# Binder substitutions at an interface with holo-[acyl-carrier-protein] synthase

The target is holo-[acyl-carrier-protein] synthase from a Marinimicrobia bacterium.

Target sequence: MIFVGTDIVPINRIEKLIKEKGTHFLNHVFTKLEQNICDGKNSPSIHYSGKFAAKEAVKKALLSAKSFPHIPVKSIVIQNDTDGTPVVQIVKDEIIYKQLIVSISHAGEYATATAILELE

Starting binder sequence: QNIAVKLYKEDGEEVVEISERTLKRAEEAVKANGGRPIEVLARKMGPNEDDFDVVPLRVELVDGEFKFTIVDMKGKELDKVSRIERVPVQ

Predicted structure:
């Protein structure tokens, strides 16, 4: 059975949160591993926005399945493989699924992500 | 039923934890990879439940035995794991 989540995030909103709240915002939403990845990029706000959208998309997919506990967004960790493809790992709670994948895109002022959750 | 796997370095200090599901998937992935190393994320807990981070955990199969090493983002070895403990989660 397949469940889908999607999210769209204004990049400027994320940029403003980073400027105004700094580490309070960052440490609530992102692991330091994720922050190190984003801060190493030319445009950190774009990458933070993409990961934020991906985490929210995963939460929506899990919510649609209706059988999972609430998962803090910080526990939904987004990295990239060697080809640059986003990969996701949930690092808290035993979440049983066949496959969980994300796709991230940005254009203009927005970042968006889609999550696909396949259950057994 | 959730089981946490706690990983300890030689001096007995607990350094990270993962779920048993993550451990099982990592061990299966190493076998599928011909025993060559793979990396999974492990949790490093802070003083509060919301204050955690993640570190890469390198998993490999050497002489029929799984070995675990905490590495940095560049793959540099930080700590070798000498012992693991399975603990039921309430």
């Amino acid at each position: 059975m397949i469940f889908v989540g999607t999210d769209i995030v204004p990049i400027n909103r994320i940029e403003k949160l980073i400027k105004e709240k700094g580490t309070h915002f960052l440490n609530h939403v992102f692991t330091k591993l994720e922050q190190n990845i984003c801060d190493g990029k030319n445009s950190p706000s774009i990458h933070y926005s993409g990961k934020f959208a991906a985490k929210e998309a995963v939460k929506k997919a899990l919510l649609s399945a209706k059988s999972f506990p609430h998962i803090p967004v910080k526990s939904i960790v987004i990295q990239n493989d060697t080809d640059g493809t986003p990969v996701v790992q949930i690092v808290k709670d035993e979440i049983i699924y066949k496959q969980l994948i994300v796709s991230i895109s940005h254009a203009g002022e927005y970042a968006t992500a889609t999550a696909i959750l396949e259950l057994e | 039923q959730n089981i946490a796997v706690k990983l300890y370095k030689e001096d007995g200090e607990e350094v990270v934890e993962i779920s048993e599901r993550t451990l099982k998937r990592a061990e299966e992935a190493v076998k599928a990879n011909g025993g060559r190393p793979i990396e999974v994320l492990a949790r490093k807990m802070g003083p509060n439940e919301d204050d955690f981070d993640v570190v890469p955990l390198r998993v490999e199969l050497v002489d029929g035995e799984f070995k675990f090493t905490i590495v940095d983002m560049k793959g540099k070895e930080l700590d070798k794991v000498s012992r693991i403990e399975r603990v039921p989660v309430q």

Every structure and every effect on binding described here comes from computation rather than experiment.

## The central strands and first helix

Given arginine 21 to valine and leucine 41 to arginine, the model would expect greatly diminished binding. In the starting binder, Arg21 on the first helix rests against target Ile96, while Leu41 on the third strand meets target Val77, Gln79 and Gln89. The mutant cannot be placed reliably on the target. A charge in place of leucine may disrupt that packing, but the two effects cannot be separated.

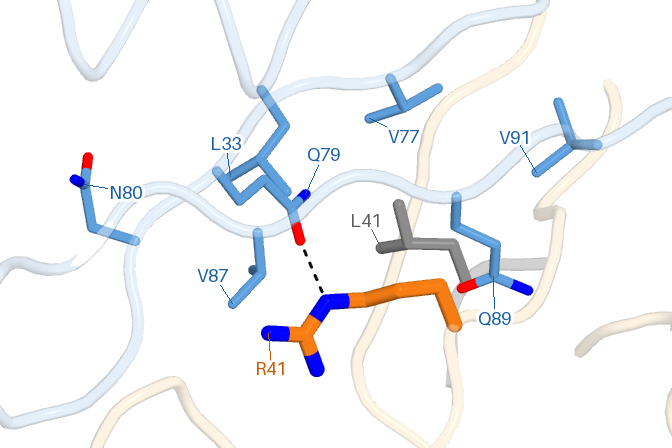
Leucine 41 to arginine near target Val77, Gln79 and Gln89, with the old side chain gray, the new one orange and target residues blue. Only one of the repeated predictions is pictured each time, with dashes for its possible hydrogen bonds; some don't hold up in repeat predictions, and the text doesn't count them.

In the starting binder, phenylalanine 52 to arginine with proline 56 to glycine sharply reduces predicted binding. On the fourth strand, Phe52 lies against target Lys74, Ser75 and Val91, and Pro56 against target Leu33. No dependable bound arrangement emerges for the mutant. Arginine may be repelled by the lysine, and glycine offers no side chain for packing, so either could be responsible.

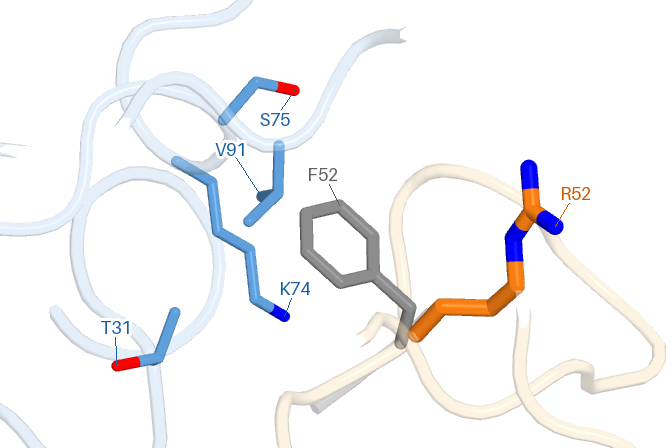
Phenylalanine 52 to arginine, with target Thr31, Lys74, Ser75 and Val91.

With arginine 25 to glutamine, the binder's modelled hold on the target is essentially unchanged. Arg25, on the first helix, only grazes target Tyr97, and glutamine makes no lasting contact, suggesting there is little to lose here. The starting design remains the running best.

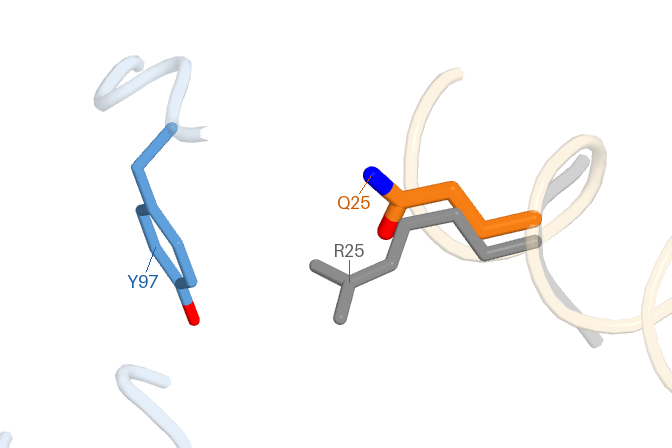
Arginine 25 to glutamine, beside target Tyr97.

## The sheet and the target loop around Asp93

Given serine 19 to valine, binding is expected to improve. Ser19, on the binder's second strand, has no stable partner, whereas valine packs against target Asp93. The larger, branched side chain probably reaches a loop surface that serine leaves uncovered. This mutant becomes the running best.

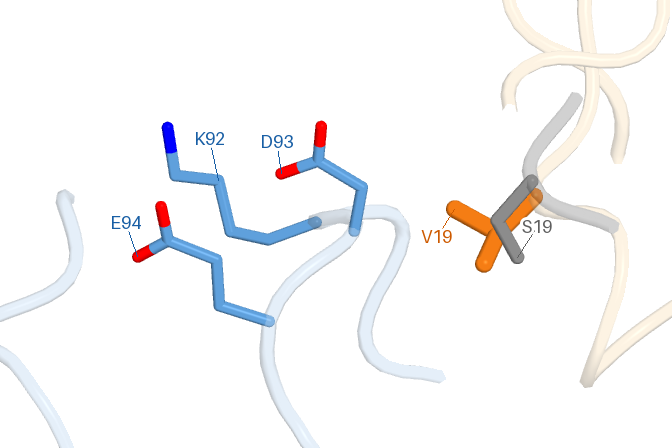
Serine 19 to valine, with target Lys92, Asp93 and Glu94.

In this binder, valine 54 to threonine reduces predicted binding. From the fourth strand, Val54 contacts target Thr31, Leu33, Val77 and Val91. Threonine keeps only Val91, and binder Pro56 also loses target Leu33. Since valine and threonine are similar in shape, the likely cost is a hydroxyl in a largely nonpolar patch.

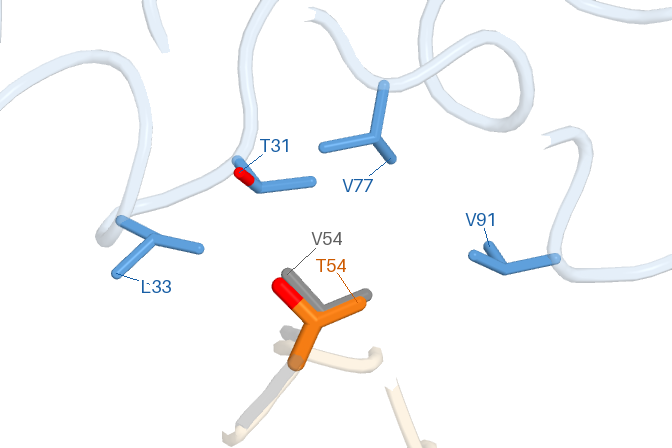
Valine 54 to threonine, among target Thr31, Leu33, Val77 and Val91.

With valine 19 to threonine and glutamate 39 to glutamine, the computed hold on the target tightens. Position 19 moves its packing from target Asp93 to Glu94, while position 39, on the third strand, has no persistent contact in either form. Binder Glu20 and Arg21 gain backbone hydrogen bonds to target Glu94, and Arg21 also bonds to the backbone of target Tyr97. Threonine, branched but polar, may suit this acidic loop, although neither substitution is tested alone. Both are carried forward.

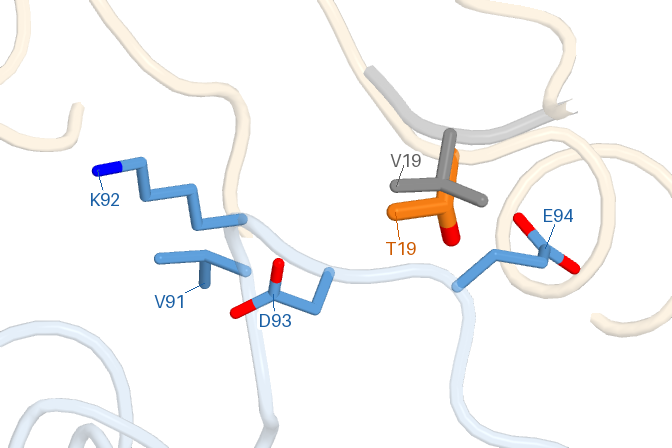
Valine 19 to threonine, alongside target Val91, Lys92, Asp93 and Glu94.

Given lysine 67 to aspartate, the model would expect weaker binding. Neither residue engages the target from this site on the fifth strand. Elsewhere, binder Arg43 gains a hydrogen bond to the backbone of target Val91, and binder Arg21 loses its packing against target Tyr97. These indirect changes do not clearly explain the decline.

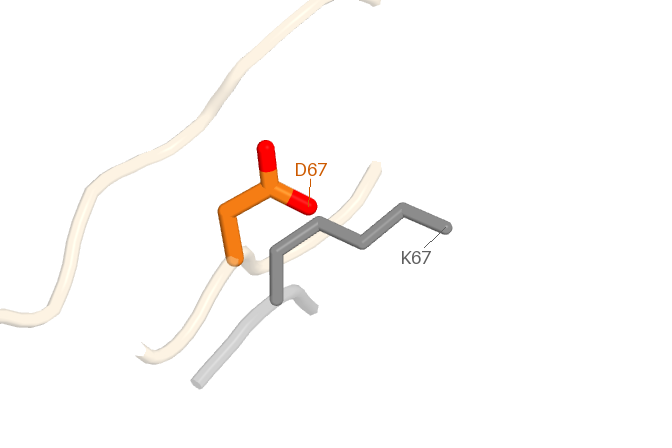
Lysine 67 to aspartate, with no target residue near enough to show.

In the running best, proline 56 to isoleucine lowers predicted binding. Proline here only brushes target Leu33, whereas isoleucine packs against it. Binder Arg21 also gains a salt bridge to target Glu120, but binder Asp50 loses its backbone hydrogen bond to target Lys74, and binder Arg43 approaches the like charge of target Lys92. Those costs may outweigh the added contacts.

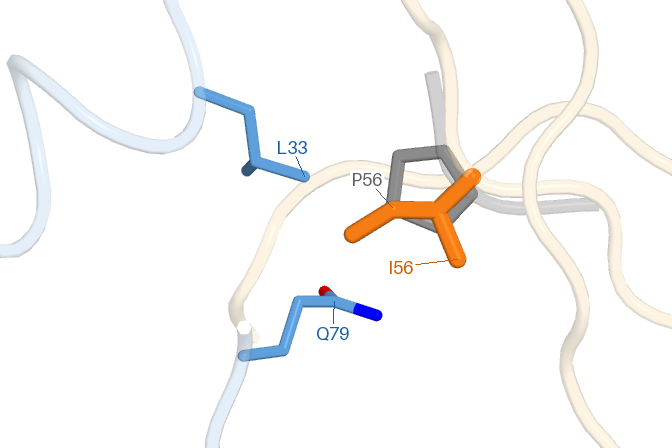
Proline 56 to isoleucine, with target Leu33 and Gln79.

## The first helix and the Met73 loop

With threonine 22 to isoleucine, the binder's modelled hold loosens markedly. Thr22, on the first helix, lightly touches target Gln89, and isoleucine adds only a glancing contact with target Ile90. Binder Thr19 slips from target Glu94 to Asp93, and the backbone hydrogen bonds from binder Glu20 and Arg21 to Glu94 disappear. The extra bulk may displace the start of the helix.

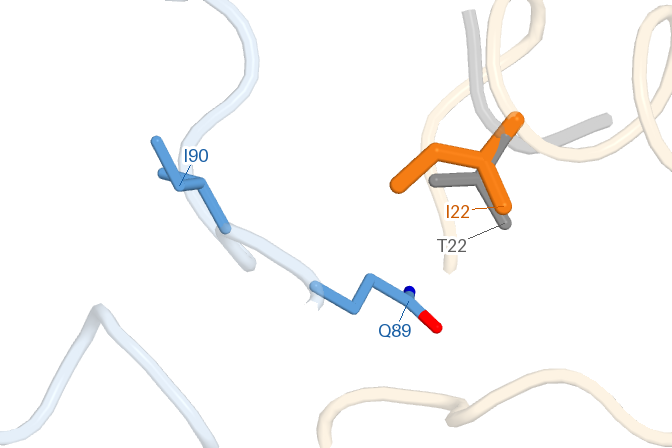
Threonine 22 to isoleucine, near target Gln89 and Ile90.

Given methionine 73 to isoleucine, expected binding is about the same. In a binder loop, Met73 lies against target Leu33 and Ile37. Isoleucine retains only Ile37, and binder Asp50 loses its backbone hydrogen bond to target Lys74. Another hydrophobic residue appears adequate here, but the substitution is not kept.

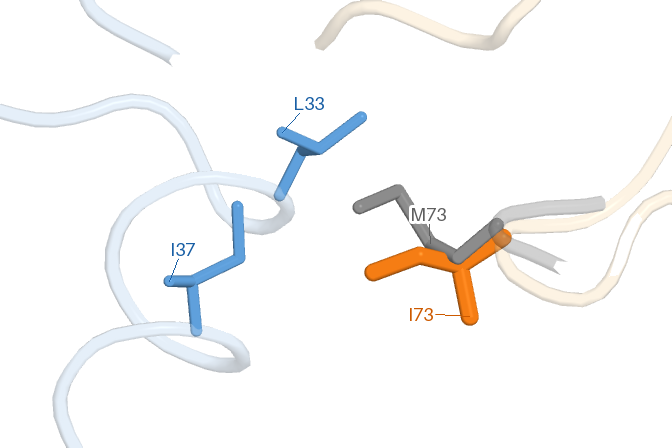
Methionine 73 to isoleucine, with target Leu33 and Ile37.

In the running best, glutamate 20 to lysine greatly reduces computed binding. Glu20, on the first helix, makes a backbone hydrogen bond to target Glu94, while lysine has no sustained contact. Binder Thr19 and Arg21 also lose their contacts with Glu94, and binder Arg43 nears target Lys92. Because lysine has the same backbone, the charge reversal probably acts indirectly, by changing how the helix sits.

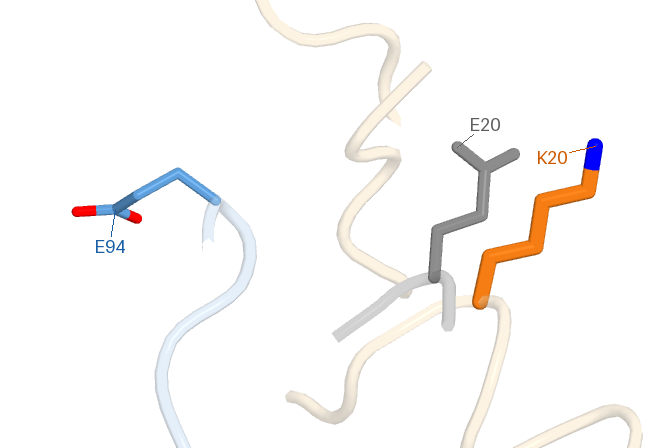
Glutamate 20 to lysine, beside target Glu94.

With arginine 25 to lysine, the predicted hold is much as before. In the running best, Arg25 donates a hydrogen bond to the backbone of target Lys98. Lysine loses it, and binder Arg21 leaves target Ile96. As with glutamine, the position seems tolerant, and arginine stays.

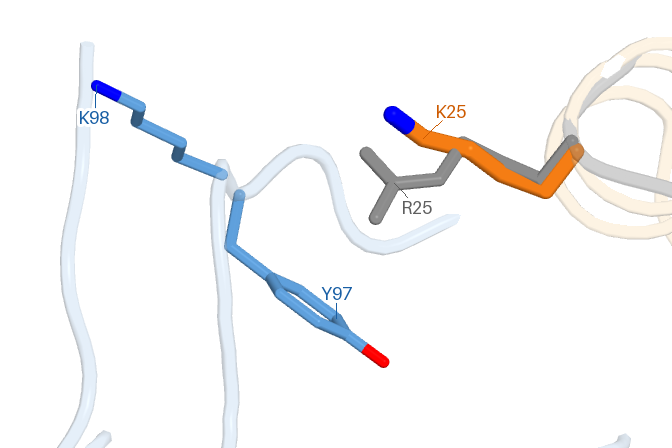
Arginine 25 to lysine, with target Tyr97 and Lys98.

Given threonine 22 to histidine, the model would expect much weaker binding. Where threonine only skims target Gln89, histidine packs against it and forms a hydrogen bond to target Asp93. However, binder Thr19, Glu20 and Arg21 lose their contacts with target Glu94. Isoleucine causes the same losses, suggesting that larger side chains here disturb the neighboring contacts regardless of polarity.

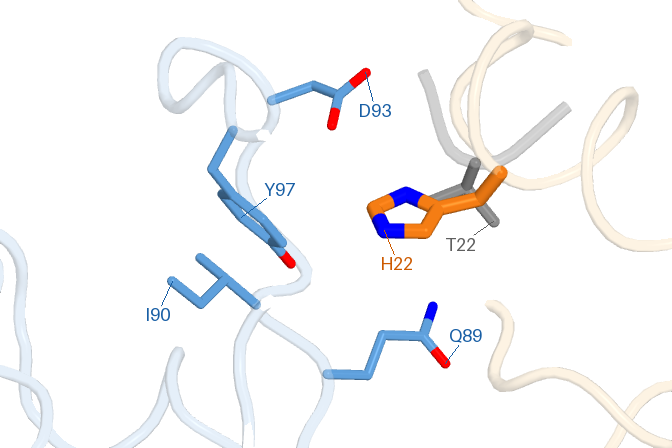
Threonine 22 to histidine, among target Gln89, Ile90, Asp93 and Tyr97.

## The acidic residues around the fourth strand

In this binder, valine 40 to tyrosine with aspartate 53 to tyrosine severely reduces predicted binding. On the third strand, Tyr40 turns a marginal contact with target Gln89 into firm packing. Tyr53, however, loses the aspartate's hydrogen bonds to the backbone of target Lys32 and Leu33, and the binder shifts, giving up its backbone bonds to target Glu94. Losing a short hydrogen bond acceptor is a plausible cause, though bulk at position 40 may contribute.

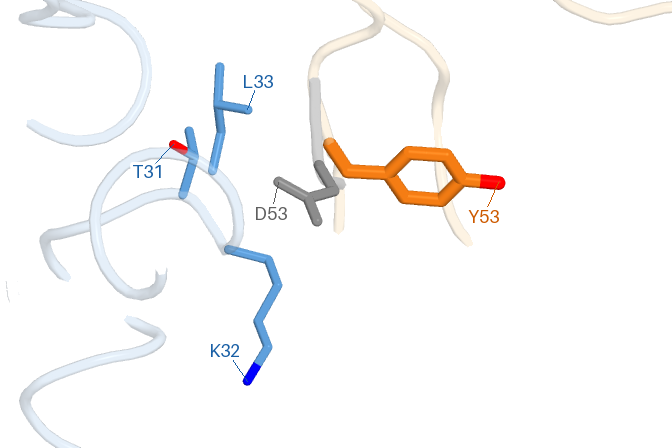
Aspartate 53 to tyrosine, with target Thr31, Lys32 and Leu33.

With glutamate 49 to threonine and aspartate 53 to asparagine, the modelled hold loosens greatly. In the running best, loop residue Glu49 forms a salt bridge with target Lys92, and Asp53 bonds to the target backbone at Lys32 and Leu33. The mutant yields no trustworthy complex. Removing negative charges beside target lysines probably matters, but each substitution's share is unknown.

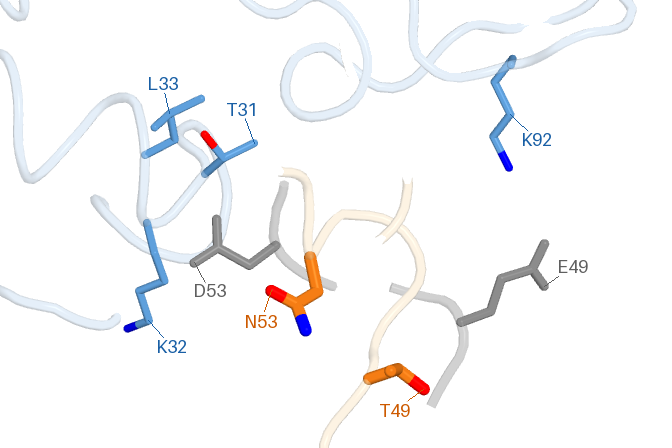
Aspartate 53 to asparagine and glutamate 49 to threonine, with target Lys32, Leu33 and Lys92.

Given aspartate 51 to serine, binding is expected to diminish. Asp51, in the same binder loop, makes faint contact with target Lys74, and serine has no steady partner. Binder Glu49 loses its salt bridge to target Lys92, and binder Thr19 leaves target Glu94. The aspartate may help position its loop or complement the nearby positive charge.

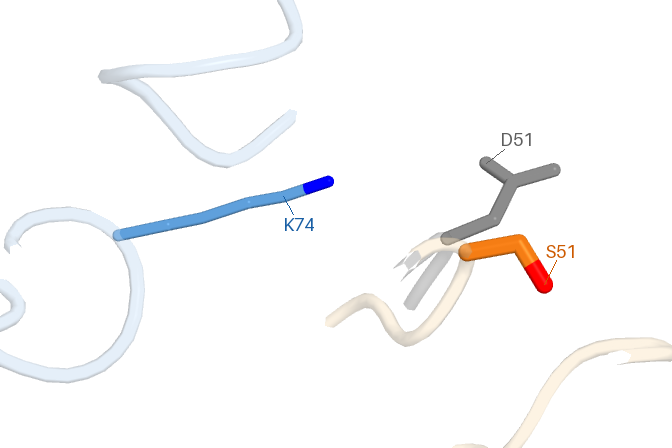
Aspartate 51 to serine, near target Lys74.

## The amino terminus and the sheet

In the running best, asparagine 2 to alanine reduces computed binding. Asn2, in the binder's amino-terminal loop, rests against target Glu94, while alanine just reaches target Asp93. Binder Thr19, Glu20 and Arg21 also lose their contacts with Glu94, so the longer, polar side chain may support this whole cluster.

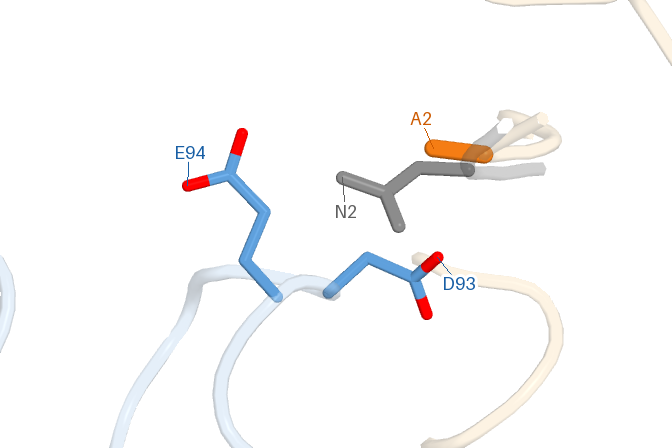
Asparagine 2 to alanine, with target Asp93 and Glu94.

With leucine 41 to histidine, the predicted hold becomes far looser. Leu41 sits against target Val77, Gln79 and Gln89 and makes a backbone hydrogen bond to Gln89, but the mutant finds no reliable binding position. This single substitution suggests that the site needs a nonpolar side chain, consistent with the earlier mutant carrying arginine here.

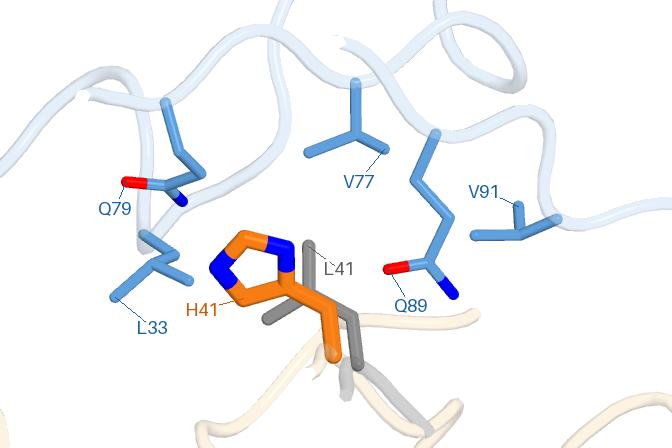
Leucine 41 to histidine, among target Leu33, Val77, Gln79, Gln89 and Val91.

Given glutamate 14 to phenylalanine, the model would expect improved binding. Neither residue makes a stable target contact from this site on the second strand, yet the binder settles differently. Its Asn2 gains hydrogen bonds to target Gln89 and the backbone of target Ile90 and Ile95. Binder Glu20 and Arg21 release target Glu94, and Arg21 loses its bond to target Tyr97. The contacts do not reveal how the substitution causes this shift. The mutant becomes the running best.

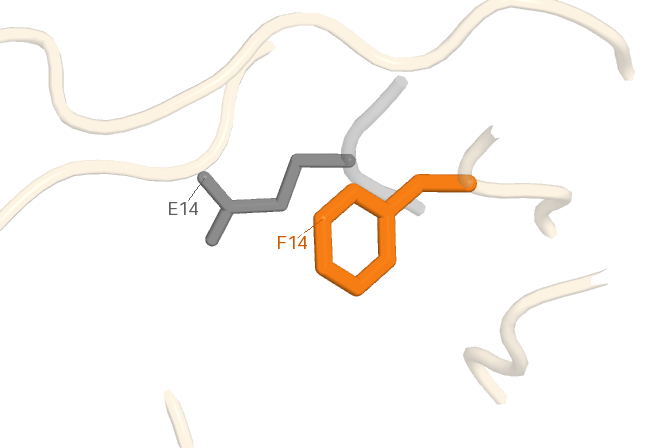
Glutamate 14 to phenylalanine, with no target residue close enough to appear.

## The complete interface

The best design overall carries glutamate 14 to phenylalanine, serine 19 to threonine (by way of valine) and glutamate 39 to glutamine. It is predicted to bind far better than the starting design, with a confidently modelled interface.

Final binder sequence: QNIAVKLYKEDGEFVVEITERTLKRAEEAVKANGGRPIQVLARKMGPNEDDFDVVPLRVELVDGEFKFTIVDMKGKELDKVSRIERVPVQ

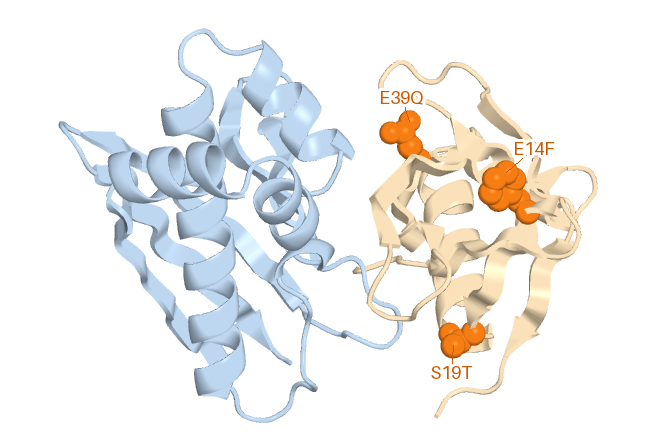
The final complex, with the target pale blue, the binder pale orange and side chains that differ from the start as orange spheres.

The predictions favor a nonpolar center on the binder's third and fourth strands. In the final complex, Leu41 meets target Val91, Phe52 lies against target Pro72, Lys74 and Ser75, and Val54 covers target Thr31, Val77 and Val91. Single substitutions argue against polar residues at positions 41 and 54, whereas the case for an aromatic residue at 52 rests on its contacts and a double mutant. Around this center, the predictions favor keeping acidic residues at binder positions 49, 51 and 53, near target lysines, although only Asp51 is tested alone.

Along the target segment from Gln89 to Tyr97, the favored binder residues are compact and polar. In the final design, Asn2 bonds to both side chains and backbone there, and Thr22 bonds to target Asp93. Before the binder shifts, the predictions also favor a small branched residue at position 19 and glutamate over lysine at 20. Positions 25 and 73 tolerate the replacements tried.

The changes to avoid, on these predictions, are polarity in the center, bulk at binder position 22, alanine at 2 and isoleucine at 56. A new local contact can come with larger losses elsewhere, and residues without target contacts, such as Phe14 and Lys67, can influence predicted binding, so each substitution is best judged across the whole interface.